# Nanobody mutations at the interface with a plant protein

The target is the telomere-length maintenance and DNA damage repair domain-containing protein from Pentapetalae.

Target sequence: MVTSRDVQEIVSKLSSDKAKTREEGIKFLNTWLEGERSIGFCKYLGKKTAELKPDEIPHSETWPFFTNLLIQCASLEISSSSKRRLPKLICAKSLRIVVQHAEDDKFSGKRLPLLAVVKNLFNHICEVLHNDNVPSFQLEYGIILRHLLTVRDYRFQMKRRTYCSESMISTNNL

Starting nanobody, numbered sequentially along the chain: QVQLQESGGGLVQPGGSLRLSCAASGTLGDFGMLGWYRQAPGKERELVASILRTGIAIYAESVEGRFTISRDNVKNTLYLQMNSLKPEDTAMYYCRDVSSVSWGQGTQVTVSS

Co-folded model of the target and the binder:
């Protein structure tokens, strides 16, 4: 069963100012997302997000915070001059899994925190797909992009970006 | 819509320090992810530090321990304190709200050998 301590440990590693500690956190998160704890982890974040008050800033155990932190980590790993592909792929995979579970319809009426995260996520995806042709990145980020484009409230926010052409979006939707 | 203006660049000796500033004209979003990027001649633009509205700051491995990103939400300003500068840090530095697609003019940092 996923606990508050489990989530806080992952968040602590991902929010470290030390790149090696963040890499350790990303690898640890991957072992969870590849195992039986994936569903429990995502349900925990969903439950905490549903408990947010309309004007409350999302805290570290919620979908908006956790997704935004993952985007922050992934942006550093992808834009770094490092050629280590494994941490980059794990970040992309983690984002896909987190976002897929965040598409639960019970969040559709509480979109303000999710909208800001969706803008960050869209920019990140477009920058990666524009600048990096690794097929496994294209698969993971293409799946996220398809989910974002099929949710009506998010689709309007995404159509204005020069980084993502219609042909690129079609290719990534498989 | 937020306009961002970079300042504080200059010429400095190896081992020296600089503090970059990024003034915002407008309201930053509640989930704003702010970052400092740099682009050296002939290289791709790279993110070197980012900070969430919550204050969580993380750094590229190449600058960890030497650079500190911070934000002042009252003054609507982002800072990058750069210590122990190396010739490899020579680049045009840009600040950016991750939810924005536009880039500023940047501020040049030159660490002369």

All structures and outcomes are computed, with each effect judged by a prediction model's interface score and nothing measured in a lab.

## Contacts across the binding loops

How does the nanobody variant I58→K/R96→Q compare with the starting design, the first reference?

Result: It is far inferior by the score. In the reference, binder I58 in CDR2 nestles among target S15, R22, Q72, C73 and L76, while binder R96 in CDR3 forms a salt bridge with target E127. The variant cannot be placed reliably. A positive charge near target R22, the loss of the bridging charge, or both may be responsible.

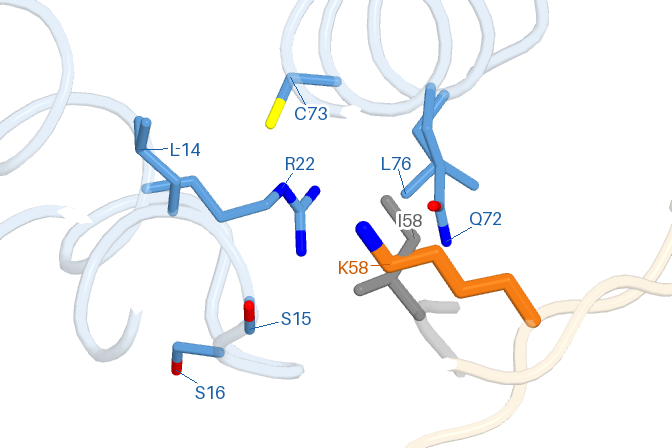
I58→K, with the old side chain gray, the new one orange and target residues, including R22, Q72 and L76, blue. In every panel, a dashed line is a polar contact in that particular model; some don't hold up in repeat predictions, and the text doesn't count them.

What does F31→H/L52→I do?

Result: By the score, this variant is much inferior. Binder F31 in CDR1 lies against target P58, P64, P113 and A116, and binder L52 in CDR2 meets target Q72. No dependable complex emerges after the change. Polar histidine may suit the proline-rich patch poorly, but neither mutation is tested alone.

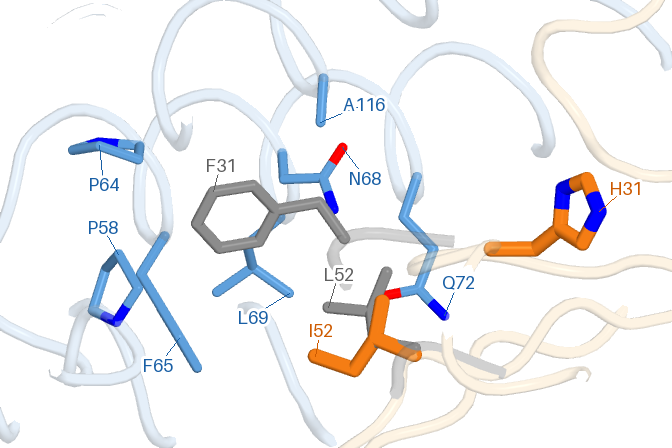
F31→H/L52→I overlaid on the reference pose, near target P58, P64, Q72 and A116.

How does F31→I/I58→F fare?

Result: It is greatly inferior by the score, and its docking is uncertain. Both side chains stay hydrophobic, so shape may matter: the binder loses a ring beside the target prolines and gains one beside target R22 and L76.

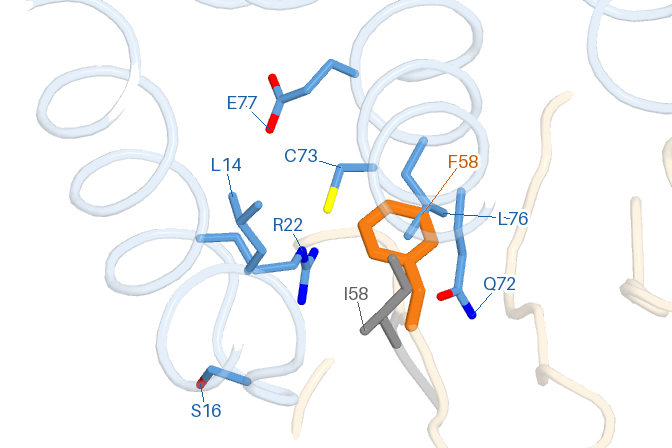
I58→F overlaid on the reference pose, near target R22, Q72, C73 and L76.

What follows from G32→E in CDR1?

Result: The variant is superior by the score and becomes the reference. Glycine has no steady contact, whereas glutamate grazes target N68, A116 and N120. Binder framework residue E46 gains contact with target S79, and binder F31 loses its packing against target A116. A side chain here may help position the loop, though such light contacts do not clearly explain the gain.

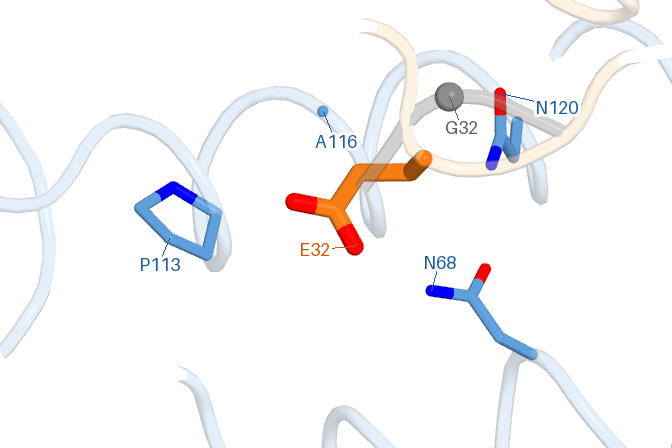
G32→E beside target N68, P113, A116 and N120.

## CDR2 and CDR3 along the target helices

How does S50→L/R53→Y in CDR2 compare?

Result: It is inferior by a wide margin in the score. Binder S50 hydrogen-bonds to target Q72 through both backbone and side chain, and binder R53 rests on target I57. The variant has no trustworthy placement. Leucine lacks serine's hydroxyl, a plausible cost, although tyrosine may contribute.

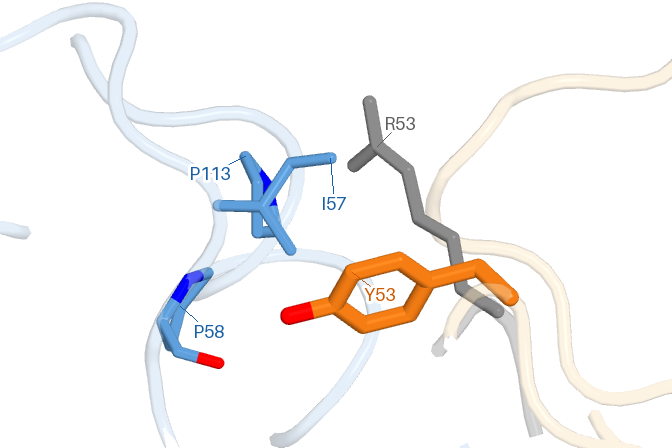
R53→Y overlaid on the reference pose, near target I57, P58 and P113.

What happens with S99→W in CDR3?

Result: This single mutation is far inferior by the score. Binder S99 fits against target K119 and N120, with a backbone hydrogen bond to target R161. With tryptophan, the arrangement becomes uncertain, suggesting too little room for its large ring system.

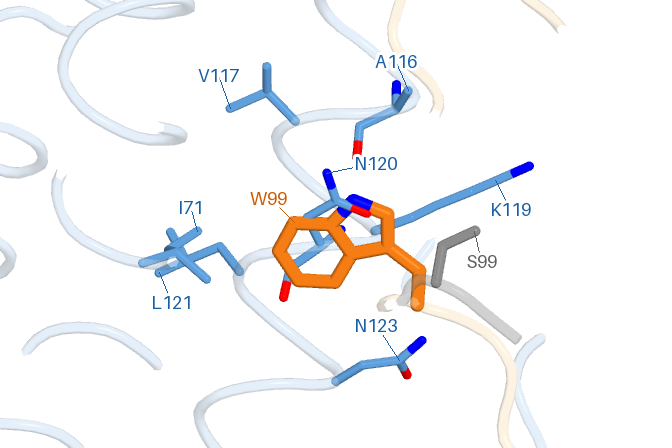
S99→W overlaid on the reference pose, near target K119, N120 and N123.

Where does S50→I/R96→N stand?

Result: The score marks it as much inferior, and no reliable complex is predicted. Isoleucine cannot supply the side-chain hydrogen bond to target Q72, and neutral asparagine cannot keep the salt bridge to target E127. Either loss could matter.

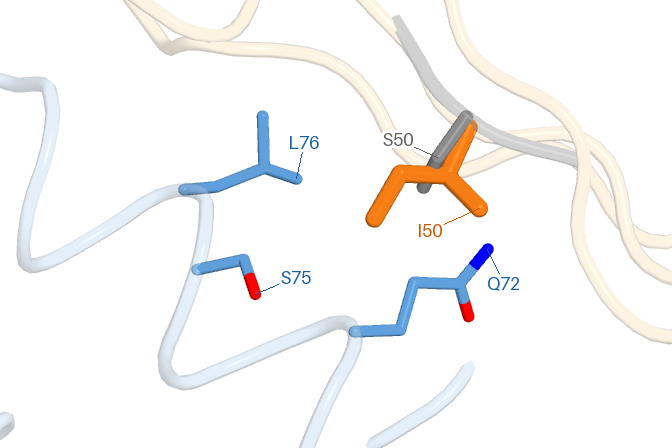
S50→I overlaid on the reference pose, near target Q72, S75 and L76.

What is the effect of L52→W/Y59→N in CDR2?

Result: The pair is greatly inferior by the score. In the reference, binder L52 touches target L69 and Q72, and the backbone of binder Y59 hydrogen-bonds to target R22. The variant's contacts are unresolved. Asparagine could retain a backbone bond, so crowding by tryptophan is a reasonable but unproven explanation.

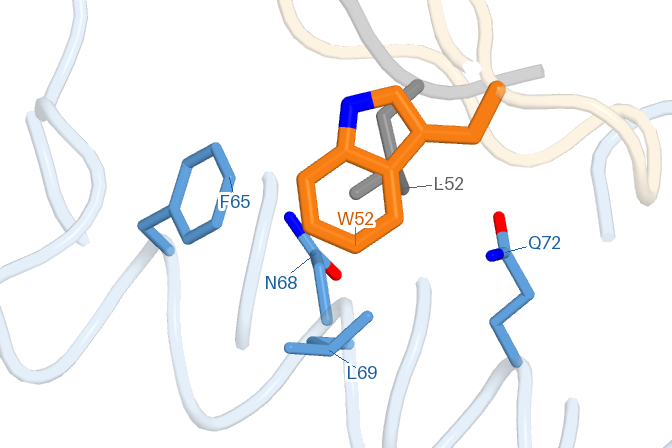
L52→W beside target F65, N68, L69 and Q72.

How does A57→P/Y59→V in CDR2 perform?

Result: It is about level by the score, so the reference stays. Proline, like alanine, only brushes target S15 and Q72, and valine keeps the backbone bond to target R22. Binder E46 and L47 lose interactions with target S79, as does binder I58 with target S15, at no clear net cost. The tyrosine ring seems dispensable in this pairing.

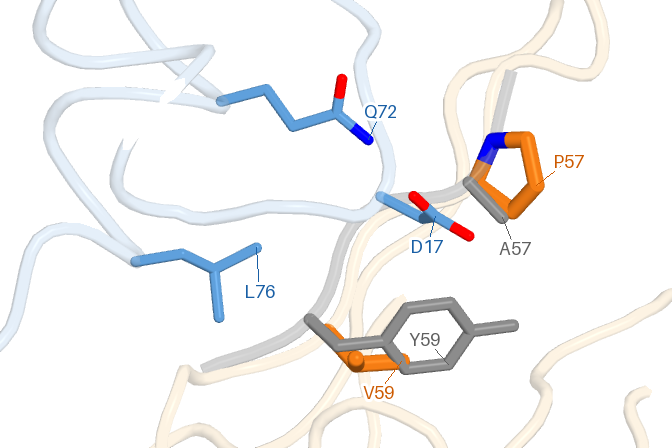
A57→P/Y59→V beside target D17, Q72 and L76.

What does L52→F/A57→L bring?

Result: By the score, it is far inferior, with no settled docking. Both mutations add bulk near target Q72, one replacing a packed leucine and the other an alanine that hardly reaches the target. This pair cannot separate their effects.

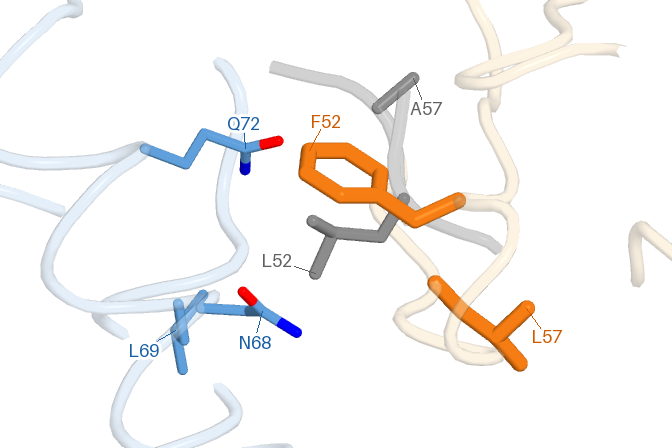
L52→F/A57→L beside target N68, L69 and Q72.

How does S50→A fare by itself?

Result: It is much inferior by the score and cannot be placed with confidence. Alanine removes the hydroxyl that bonds to target Q72 without adding bulk. Leucine and isoleucine also lack that group, so the hydrogen bond is the likely common requirement.

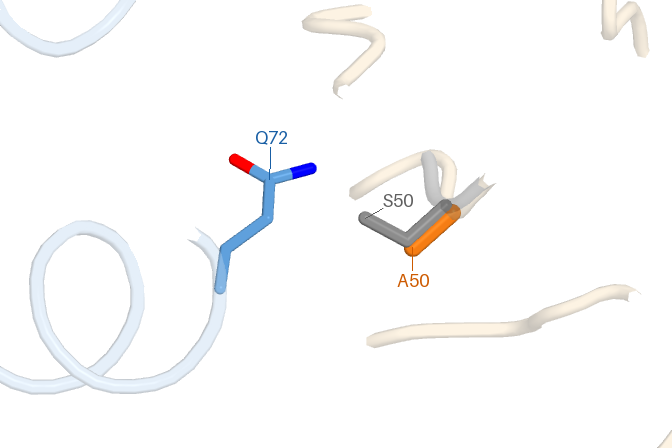
S50→A overlaid on the reference pose, near target Q72.

What about A57→L alone?

Result: The score puts it far below the reference. Alanine's faint contacts with target S15, D17 and Q72 give way to an uncertain complex. Since proline is tolerated in its pairing, this position probably needs a compact residue.

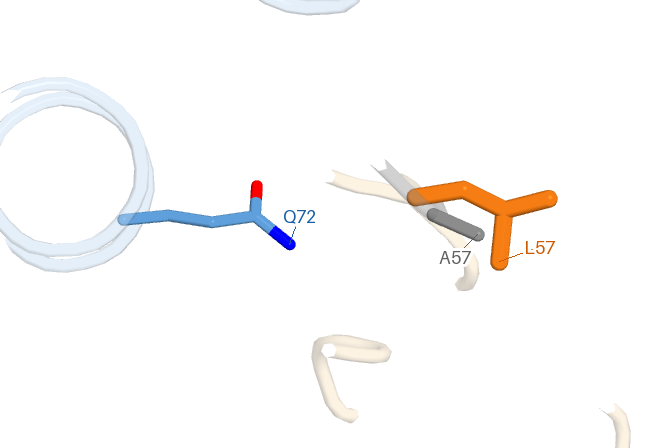
A57→L overlaid on the reference pose, near target Q72.

How does M33→Y/S99→E compare?

Result: This variant is greatly inferior by the score. Binder M33 in CDR1 lies against target N68, I71 and Q72, and binder S99 against target K119 and N120. Neither replacement can be located reliably. Both are bulkier and could crowd the helices, and any attraction between glutamate and target K119 does not rescue the pair.

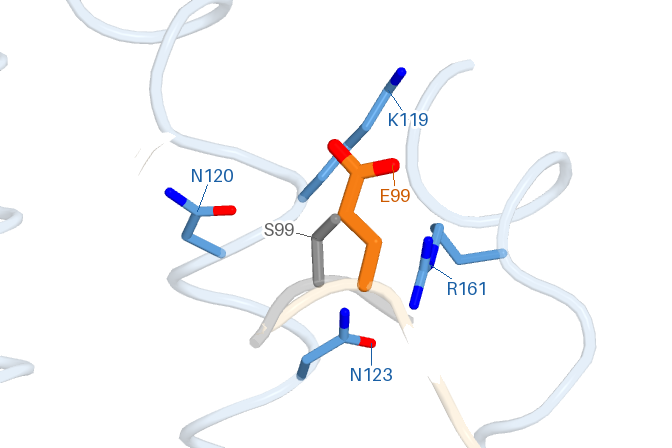
S99→E beside target K119, N120, N123 and R161.

What does L52→F do alone?

Result: It is far inferior by the score, and leucine's packing against target L69 and Q72 has no dependable counterpart. Each half of L52→F/A57→L is therefore damaging by itself. Together with the tryptophan variant, this suggests that aromatic rings fit poorly at binder position 52.

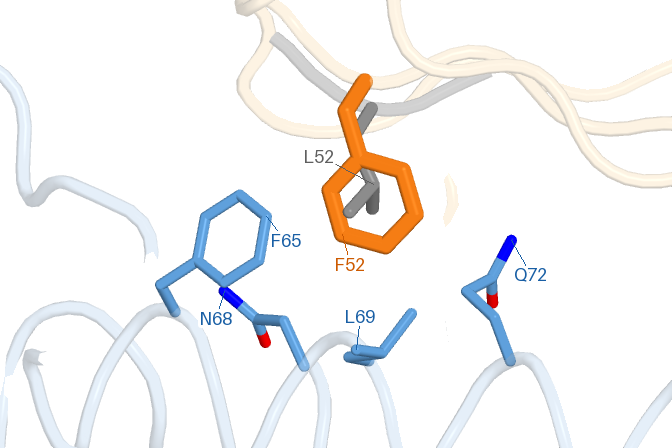
L52→F beside target F65, N68, L69 and Q72.

## Hydrophobic side chains and their neighbors

Where does I58→L/V98→F stand?

Result: It is superior by the score, and both mutations join G32→E in the reference. Leucine keeps isoleucine's contacts except target C73, while binder F98 in CDR3 retains valine's backbone bond to target N123. Binder S99 gains a backbone bond to target N120, and binder L52 loses contact with target L69. A small repositioning may help, but neither mutation can be credited alone.

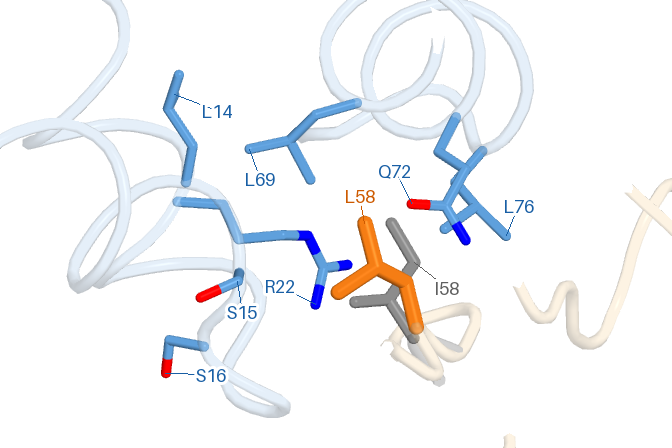
I58→L beside target S15, R22, Q72 and L76.

What follows from F98→I?

Result: The score is essentially unchanged, and the reference keeps F98. Isoleucine only skims target N123 where phenylalanine makes a backbone bond. Binder S99 loses its bond to target N120, while binder L58 gains contact with target C73. These changes may offset each other, and the ring appears optional.

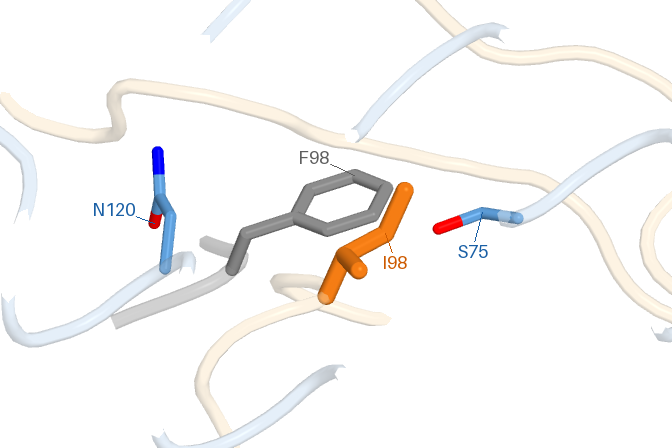
F98→I beside target S75 and N120.

How does M33→L/R53→N perform?

Result: By the score it is superior, making it the new reference. Leucine keeps methionine's packing against target I71 and Q72 but not N68, and asparagine scarcely reaches target I57, which arginine rests on. Meanwhile, binder E32 gains hydrogen bonds to target N68 and the backbone of target V117. The shorter side chains may let that glutamate settle, though their separate roles are unknown.

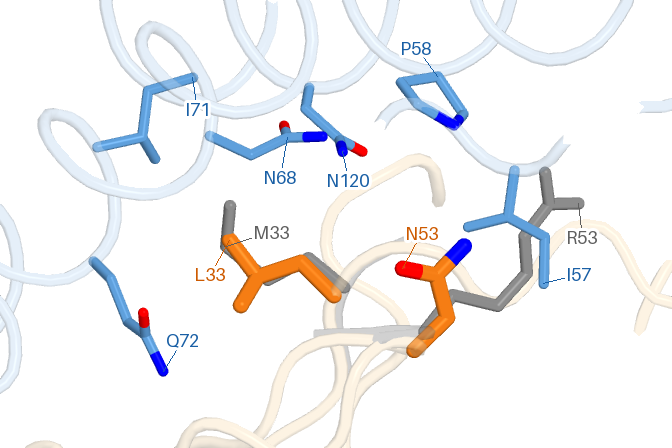
M33→L/R53→N beside target I57, N68, I71 and Q72.

What is the effect of I56→V/V101→T?

Result: The variant is comparable by the score and is not carried forward. In CDR2, valine preserves isoleucine's packing against target S15 and F65 and its backbone bond to target Q72. In CDR3, binder V101 grazes target N123 and R161, and threonine grazes only N123. These conservative swaps seem to leave the main interactions intact.

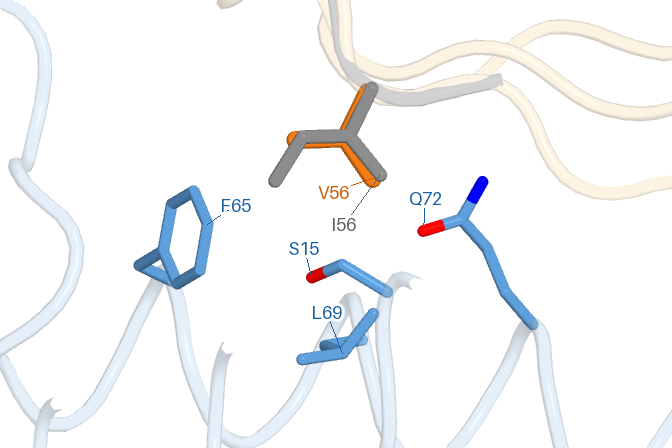
I56→V beside target S15, F65, L69 and Q72.

## The whole interface

The best design carries G32→E/M33→L/R53→N/I58→L/V98→F. It is far superior to the start by the score, and its interface is predicted with confidence.

Final sequence: QVQLQESGGGLVQPGGSLRLSCAASGTLGDFELLGWYRQAPGKERELVASILNTGIALYAESVEGRFTISRDNVKNTLYLQMNSLKPEDTAMYYCRDFSSVSWGQGTQVTVSS

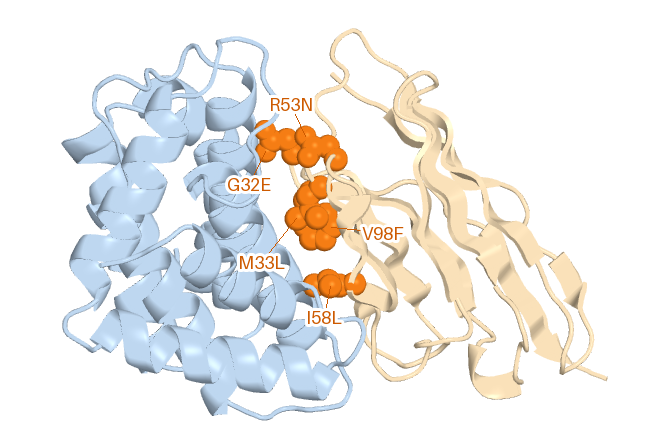
The final complex, with the target pale blue, the binder pale orange and the side chains that differ from the start as orange spheres.

The predictions favor a binder fitted closely around target Q72. Binder S50 supplies a hydrogen-bonding hydroxyl, surrounded by medium-sized aliphatic side chains: leucine at 33, 52 and 58, and isoleucine or valine at 56. Binder position 59 holds target R22 through its backbone and accepts tyrosine or valine in the combinations tried.

Toward the neighboring target helix, they favor glutamate at binder position 32 for hydrogen bonds, phenylalanine or isoleucine at 98, and a small serine at 99, whose backbone bonds to target N120, N123 and R161. Binder R96 pairs with target E127 and looks worth keeping, although it is never changed alone.

The clearest changes to avoid in the binder are removing the hydroxyl at 50, placing an aromatic ring at 52, and adding bulk such as leucine at 57 or tryptophan at 99. Replacing binder F31, or putting lysine or phenylalanine at 58, is also disfavored, but only on the evidence of paired mutations.